How can a small protein grip a surface that mixes hydrophobic side chains, basic residues and an acidic tail? It must cover the greasy parts without stranding charges away from water or pushing like charges together. That is the problem this target, a winged helix-turn-helix DNA-binding domain protein from Schitoviridae, sets for an 80-residue minibinder.

Target sequence: MSVPNKIKALIEECGEVRVPTIRKHFPDLNQNTIRTALWRMTCDGMIKRAGYGLYSLNDGKRGYETYYHEVLAQLESGKPVYLDELVKLTRSTRSKVASRITYMRSLGIPIYSLGTNEECRYLLFEDE

Starting binder: MSEYEVFVAVEPDKNTVFLAIFNRENEDEYVLKAKVVRNEDGTATLKLYARHGDEEVRVRREVPLEEALEIIEELAELFQ

Predicted structure:
């Protein structure tokens, strides 16, 4: 059984699971393997990121990663990222990145704008 | 150089101050993050999240704005 399918089965069993619980259940998988699998499954719509390190089954509603996963992936650690760095990393434009962030905010994703123009940064800060 | 990377930032239109602290060797996981939101009455709501191993500790307090900002500065200095 593939790593993604093993992790998905755990999420199906628990309903909702945090990354530390996944790591304890699969102690022979390193953290990057688990993170990559979760990111890929979220982008594919198999599971949903419900919060910081928290994953559940996809309930048919669009989540954070369904729309703009490249931008969200860069913000997921909670580290502030400059708009121009996001533009470079996603091979996009300032207008398109800013529009993607505005759209994600309209869905309730807690992305904050810090600074203006060349100093504009974005930060994902999930409340508990 | 400190073992930690410390970010302090202000949201210009929202009266919010952020603190985020990461271990330089593992930037995918925060060590401590905090948010201070100014309320209309001169107080602030401080939300703070700290990680220790696999556990996350969270604190939410209503305090005077000046006190909340001092806490952010003190925490930022502690990890530098």
């Amino acid at each position: 059984m593939s790593v993604p399918n093993k992790i998905k089965a755990l999420i199906e069993e628990c309903g909702e699971v945090r990354v530390p619980t996944i790591r304890k259940h699969f102690p022979d998988l390193n953290q990057n393997t688990i993170r990559t699998a979760l990111w890929r499954m979220t982008c594919d719509g198999m599971i949903k990121r419900a919060g910081y390190g928290l994953y559940s089954l996809n309930d048919g509603k669009r989540g954070y990663e369904t729309y703009y996963h490249e931008v969200l992936a860069q913000l997921e650690s909670g580290k502030p990222v400059y708009l121009d760095e996001l533009v470079k990393l996603t091979r996009s434009t300032r207008s398109k990145v800013a529009s993607r962030i505005t759209y994600m905010r309209s869905l309730g994703i807690p992305i904050y704008s810090l600074g203006t123009n060349e100093e504009c940064r974005y930060l994902l800060f999930e409340d508990e | 150089m400190s073992e930690y990377e410390v970010f302090v930032a202000v949201e210009p239109d929202k009266n919010t101050v952020f603190l985020a602290i990461f271990n330089r060797e593992n930037e995918d996981e925060y060590v401590l993050k905090a948010k201070v939101v100014r309320n209309e009455d001169g107080t602030a709501t401080l939300k703070l999240y700290a990680r220790h191993g696999d556990e996350e500790v969270r604190v939410r307090r209503e305090v005077p704005l000046e006190e909340a900002l001092e806490i952010i500065e003190e925490l930022a200095e502690l990890f530098q």

Nothing here comes from an assay; all structures and effects on binding are a model's predictions. Each trial makes one mutation in the parent sequence, the best binder up to that point.

What does D54A do by removing a negative charge from a binder loop?

Result: It is predicted to diminish binding and is dropped. Neither the starting binder nor the variant can be placed reliably on the target, so contacts offer no explanation.

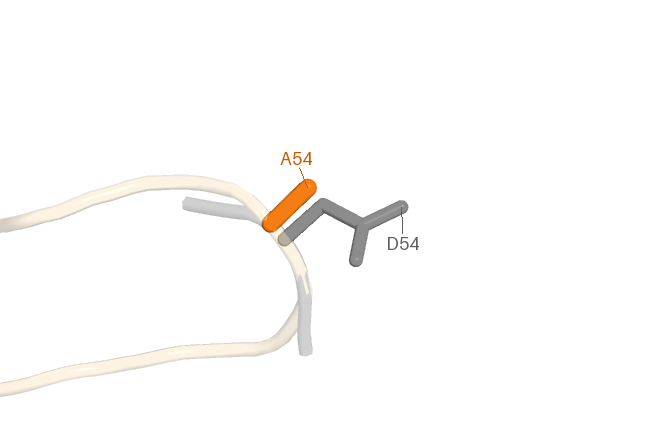
D54A, with the old binder overlaid on the new pose and no target residue close enough to draw; close-ups show old side chains gray, new ones orange and target residues blue. Only one of the repeated predictions is pictured each time, with dashes for its possible hydrogen bonds; the text goes by what most predictions agree on, which may be fewer bonds.

How does E11F, an aromatic ring in place of a loop acid, fare?

Result: Predicted binding diminishes, and Glu11 stays. The binder's placement is uncertain with either residue, which leaves the cause open.

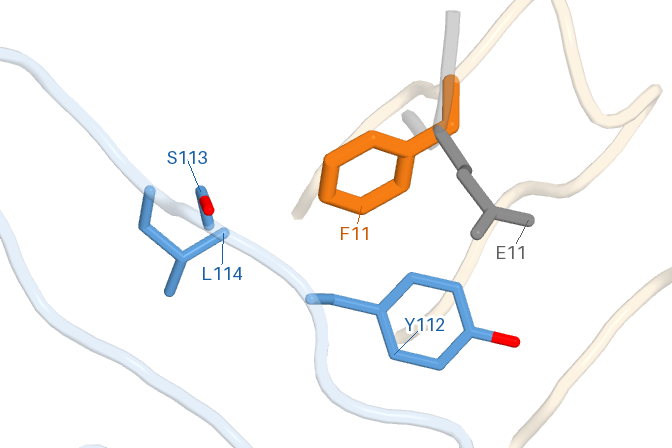
E11F beside target Tyr112, Ser113 and Leu114, with the old binder overlaid on the new pose.

What happens when A20L enlarges a side chain on the binder's second strand?

Result: The modelled interface improves greatly, and Leu20 enters the parent sequence. The binder now takes a well-defined position, with Leu20 against target Pro80, Leu123 and Phe125. Leucine probably fills a hydrophobic patch that alanine's methyl group is too short to cover.

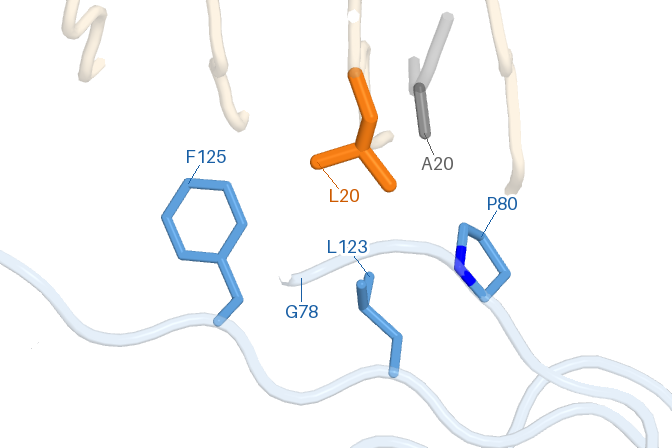
A20L among target Gly78, Pro80, Leu123 and Phe125.

What comes of E56I, which makes an acidic position on the fifth strand hydrophobic?

Result: The mutation is predicted to boost binding and is carried forward. Glu56 forms a salt bridge with target Arg18 but also lies near the negative charge of target Glu128. Ile56 rests against Glu128 instead. Relief of that repulsion plausibly outweighs losing both the bridge and a hydrogen bond from binder Lys35 to target Tyr112.

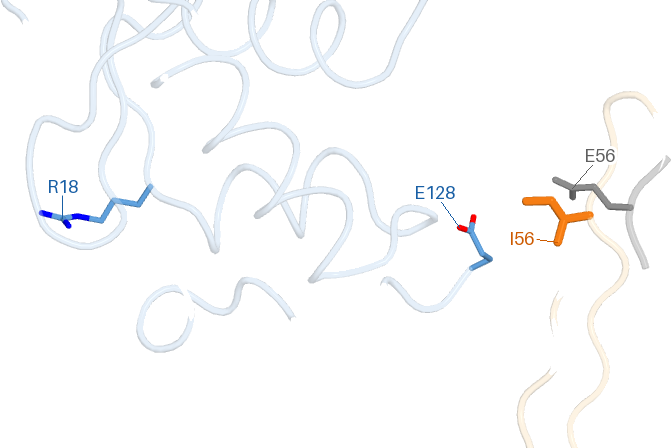
E56I with target Arg18 and Glu128.

How does the second strand respond to a positive charge from L20R?

Result: The modelled interface deteriorates sharply, so Leu20 remains. Arginine hydrogen-bonds to the target backbone at Ser77 and Leu124 and touches Gly78, but gives up leucine's contacts with Pro80, Leu123 and Phe125. Polar bonds seem a poor exchange for covering this patch.

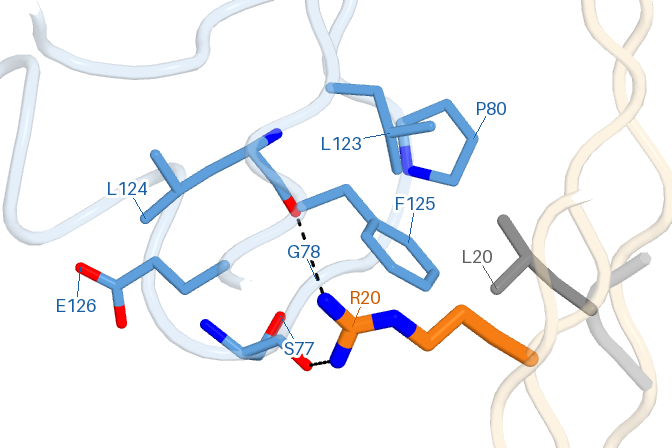
L20R with target Ser77, Gly78, Pro80 and Leu123 through Glu126.

What is the effect of E5Q, which turns an acid on the first strand into an amide?

Result: Predicted binding is essentially unchanged, and the parent sequence keeps Glu5. The salt bridge to target Lys79 becomes a hydrogen bond to the same residue, suggesting that a neutral polar partner serves about as well.

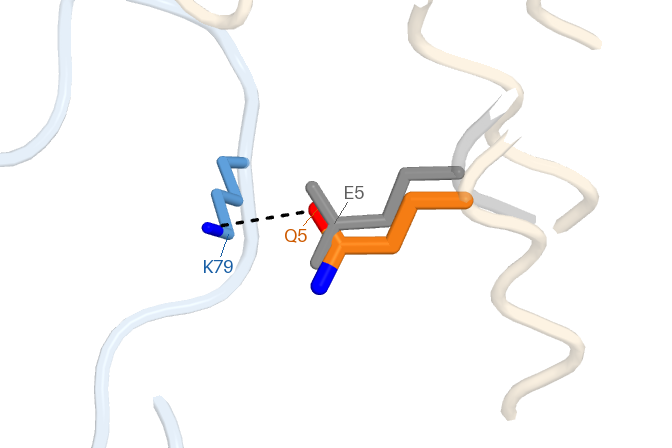
E5Q beside target Lys79.

What if F22W puts a larger ring on the second strand?

Result: The modelled interface deteriorates, and Phe22 is retained. Phenylalanine lies along target Ser77, Gly78 and Lys79, whereas tryptophan meets Lys79 and Pro80. Binder Phe7 leaves Lys79 for target Leu114 and Arg121, and binder Lys35 regains its hydrogen bond to target Tyr112. The extra bulk may shift the binder into a poorer overall fit.

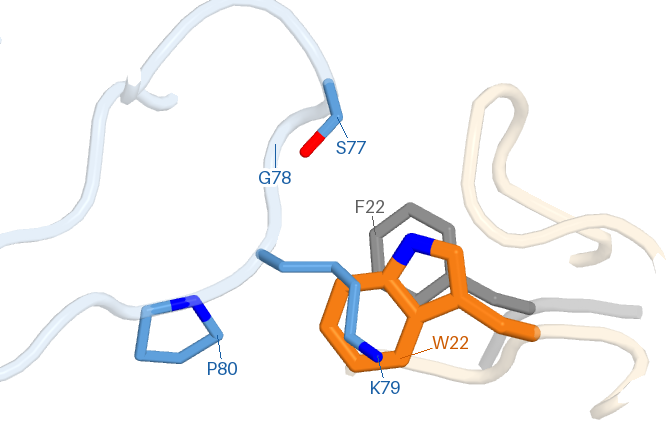
F22W along target Ser77, Gly78, Lys79 and Pro80.

How does K33V, a short branched residue on the third strand, affect the design?

Result: It is predicted to diminish binding severely and is discarded. Lys33 lies against target Phe125 and Glu128, hydrogen-bonds to the backbone of Glu126 and forms a salt bridge with Glu128. With valine, the binder has no reliable placement. Lysine's reach and charge both appear suited to the acidic tail.

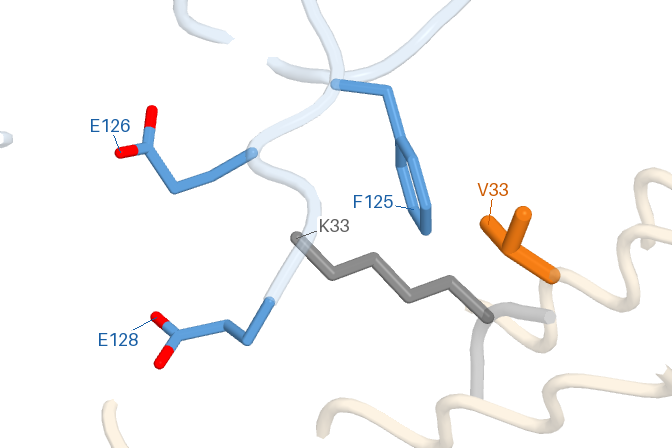
K33V with target Phe125, Glu126 and Glu128.

What follows when D28N neutralizes a loop aspartate?

Result: The modelled interface holds steady, and Asp28 stays. Either residue only grazes target Ser77 in this comparison, which may be why the charge makes little difference.

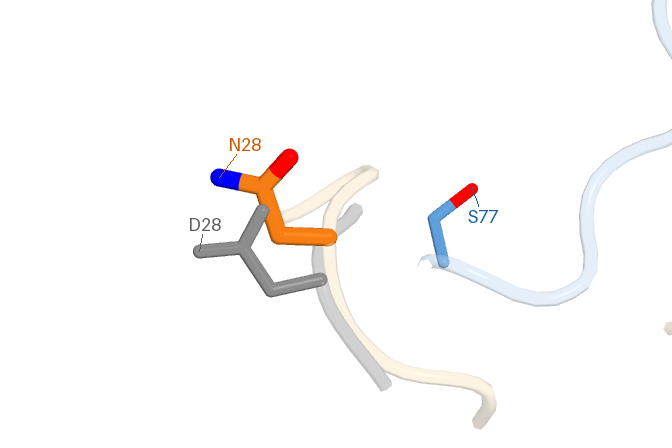
D28N near target Ser77.

What does Y30G do by removing a loop side chain altogether?

Result: Binding is predicted to diminish, so Tyr30 is kept. Its packing and hydrogen bond with target Glu128 disappear, and binder Phe22 loses touch with target Ser77. New hydrogen bonds, from binder Lys35 to target Tyr112 and from binder Tyr49 to target Asp127, apparently fail to compensate. Glycine may also loosen the loop.

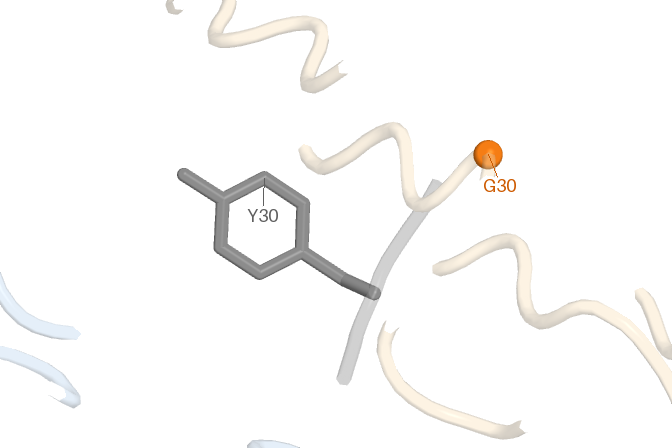
Y30G, with the old binder overlaid on the new pose and no target residue near enough to draw.

How does R58Y, trading a positive charge for a ring on the fifth strand, turn out?

Result: The modelled interface deteriorates markedly, and the mutation is set aside. Arg58 leans on target Glu128 and hydrogen-bonds to its backbone, while tyrosine finds no lasting contact. A long, flexible cation probably suits this acidic end of the chain better.

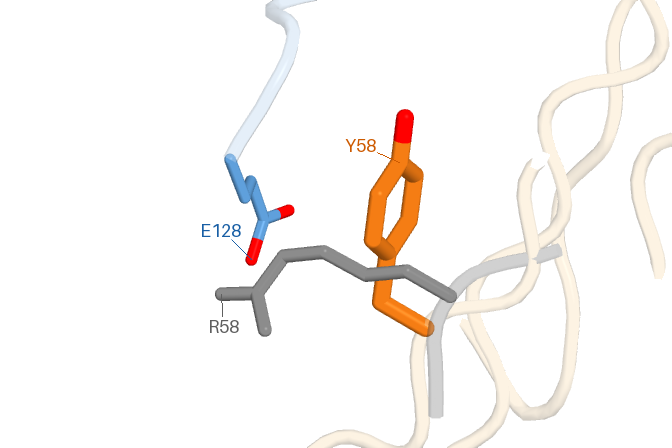
R58Y beside target Glu128.

What happens when P12K replaces a loop proline with lysine?

Result: The modelled interface improves, and Lys12 joins the parent sequence. Proline only brushes target Ser113 and Gly115. Lysine settles against Ser113 and Thr116, and its backbone hydrogen-bonds to that of Ser113. Since proline lacks an amide hydrogen and restricts the chain's shape, the gain may owe more to the backbone than to the added charge.

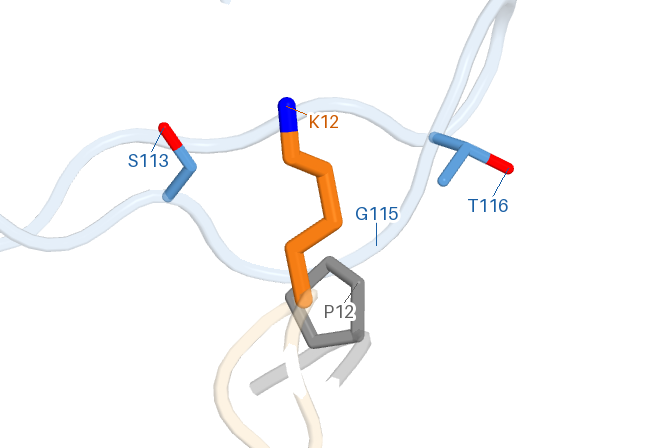
P12K with target Ser113, Gly115 and Thr116, the old binder overlaid on the new pose.

What comes of F18I, exchanging one hydrophobic residue for another on the second strand?

Result: Predicted binding diminishes steeply, and Phe18 remains. Its ring spans target Tyr112, Leu114, Leu123 and Phe125. Isoleucine keeps the others but misses Leu114, and binder Lys12 loses contact with target Thr116. The ring's breadth seems to matter as well as its hydrophobicity.

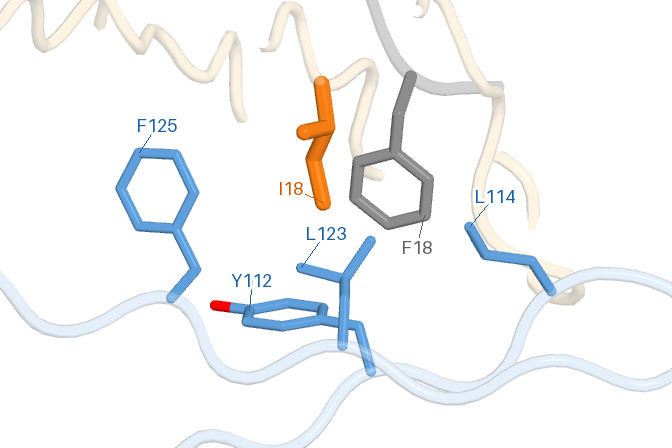
F18I among target Tyr112, Leu114, Leu123 and Phe125.

How does the design respond to E29I, a branched hydrocarbon in a loop?

Result: The modelled interface deteriorates greatly, so Glu29 stays. Glutamate rests against target Pro20, whereas the isoleucine variant cannot be positioned with confidence. That contact alone hardly explains so large an effect.

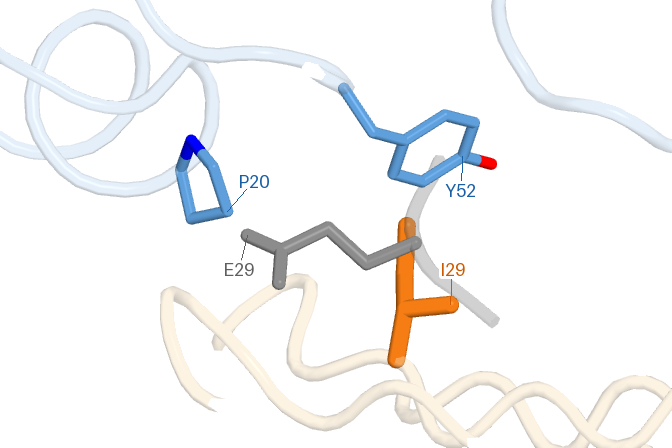
E29I near target Pro20 and Tyr52, with the variant overlaid on the parent's pose.

What about D54Q, which gives a loop a longer, neutral side chain?

Result: Predicted binding stays about level, and the mutation is not adopted. Neither aspartate nor glutamine makes persistent contact with the target, consistent with a position outside the interface.

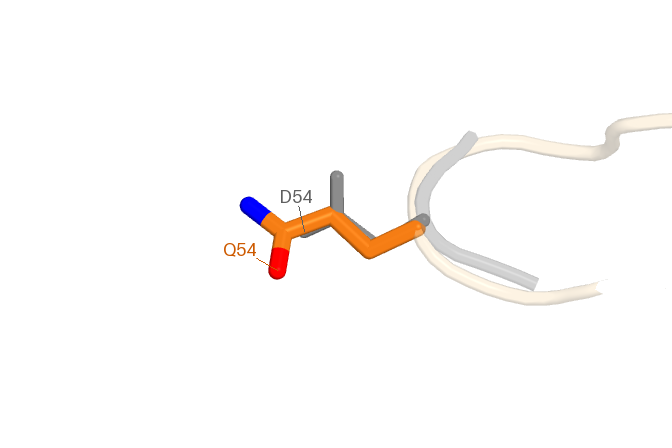
D54Q, with no target residue close enough to show.

What does Y49Q do by swapping a ring for an amide on the fourth strand?

Result: It is predicted to diminish binding strongly and is dropped. Tyr49 lies across target Phe125, Asp127 and Glu128. Glutamine still touches both acids and adds a hydrogen bond to the Glu128 backbone, but loses Phe125, while binder Lys33 stops packing against Glu128. The new bond apparently cannot replace the ring's broad contact.

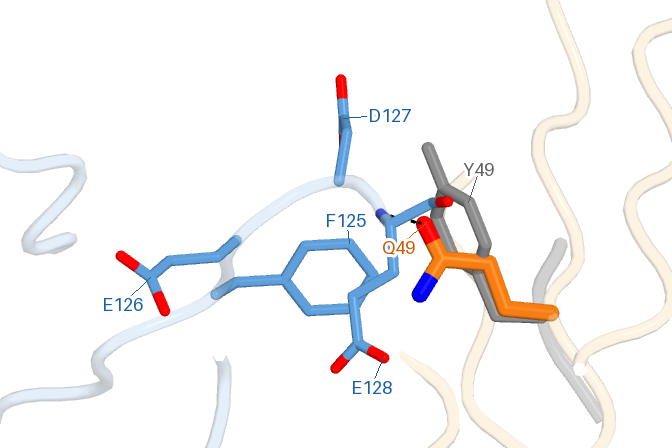
Y49Q alongside target Phe125 through Glu128.

How does E29S, a small polar residue in a loop, compare with the parent sequence?

Result: The modelled interface deteriorates severely, and Glu29, with its contact to target Pro20, is kept. Like isoleucine, serine leaves the binder without a dependable placement. Two such different replacements suggest that glutamate's length or charge matters, though the contacts do not show how.

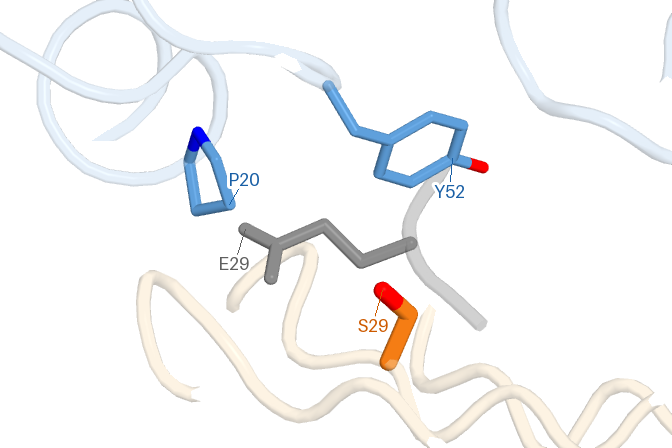
E29S near target Pro20 and Tyr52, with the variant overlaid on the parent's pose.

What follows from K47Y, which replaces a fourth-strand amine with a phenol?

Result: There is no appreciable change in predicted binding, and Lys47 remains. Its salt bridge to target Asp127 vanishes, and tyrosine makes no stable contact in return. The bridge appears dispensable, perhaps because water competes well for these charges.

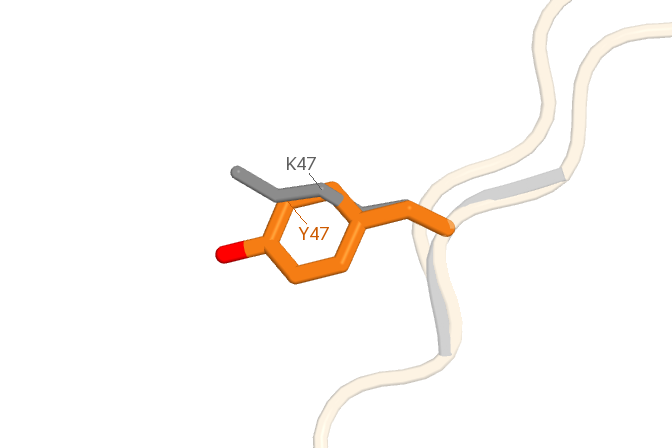
K47Y, with the old binder overlaid on the new pose and no target residue within drawing range.

What happens when Y49H places a smaller aromatic ring on the fourth strand?

Result: The modelled interface deteriorates sharply, and Tyr49 stays. Histidine touches target Asp127 and hydrogen-bonds to its backbone, but loses Phe125 and Glu128. Binder Lys33, Ile56 and Arg58 also cease to pack against Glu128. Together with Y49Q, this suggests that tyrosine covers Phe125 and helps position the tail for other binder residues.

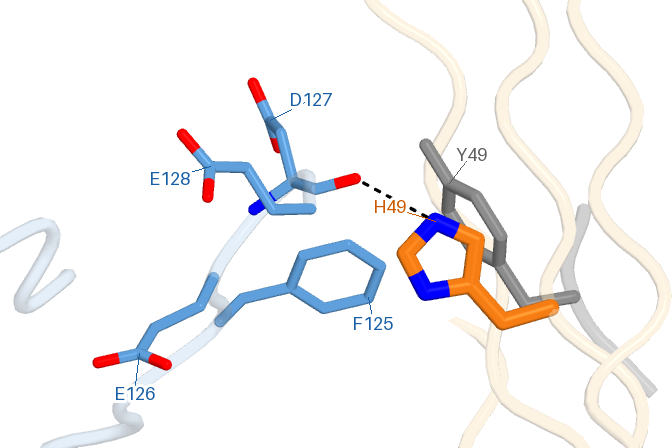
Y49H alongside target Phe125 through Glu128.

Which design comes out best overall?

The binder carrying A20L, E56I and P12K has a confidently modelled interface and is predicted to bind far better than the start.

Final binder: MSEYEVFVAVEKDKNTVFLLIFNRENEDEYVLKAKVVRNEDGTATLKLYARHGDEIVRVRREVPLEEALEIIEELAELFQ

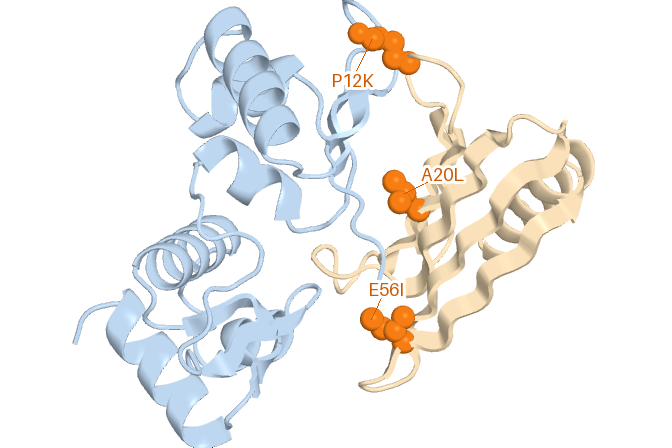
The final complex, with the target pale blue, the binder pale orange and the side chains changed by A20L, E56I and P12K as orange spheres.

What does this target want from a binder?

The predictions favor a hydrophobic centre, with binder Leu20 and the broad ring of Phe18 together covering target Pro80, Tyr112, Leu114, Leu123 and Phe125. Around it, they favor phenylalanine over tryptophan at binder position 22, a residue at 12 whose backbone can pair with target Ser113, and glutamate at 29, for reasons that remain unclear.

Along the target's acidic tail, they favor long positive side chains at binder positions 33 and 58, tyrosines at 30 and 49, and uncharged isoleucine at 56. The charges at 5, 28 and 47 appear less important, given the replacements tried.

The predictions argue against charging the hydrophobic centre, shrinking the interface rings, removing Lys33 or Arg58, and setting an acid beside target Glu128. In these models, a new hydrogen bond does not repay the loss of contact with target Phe125.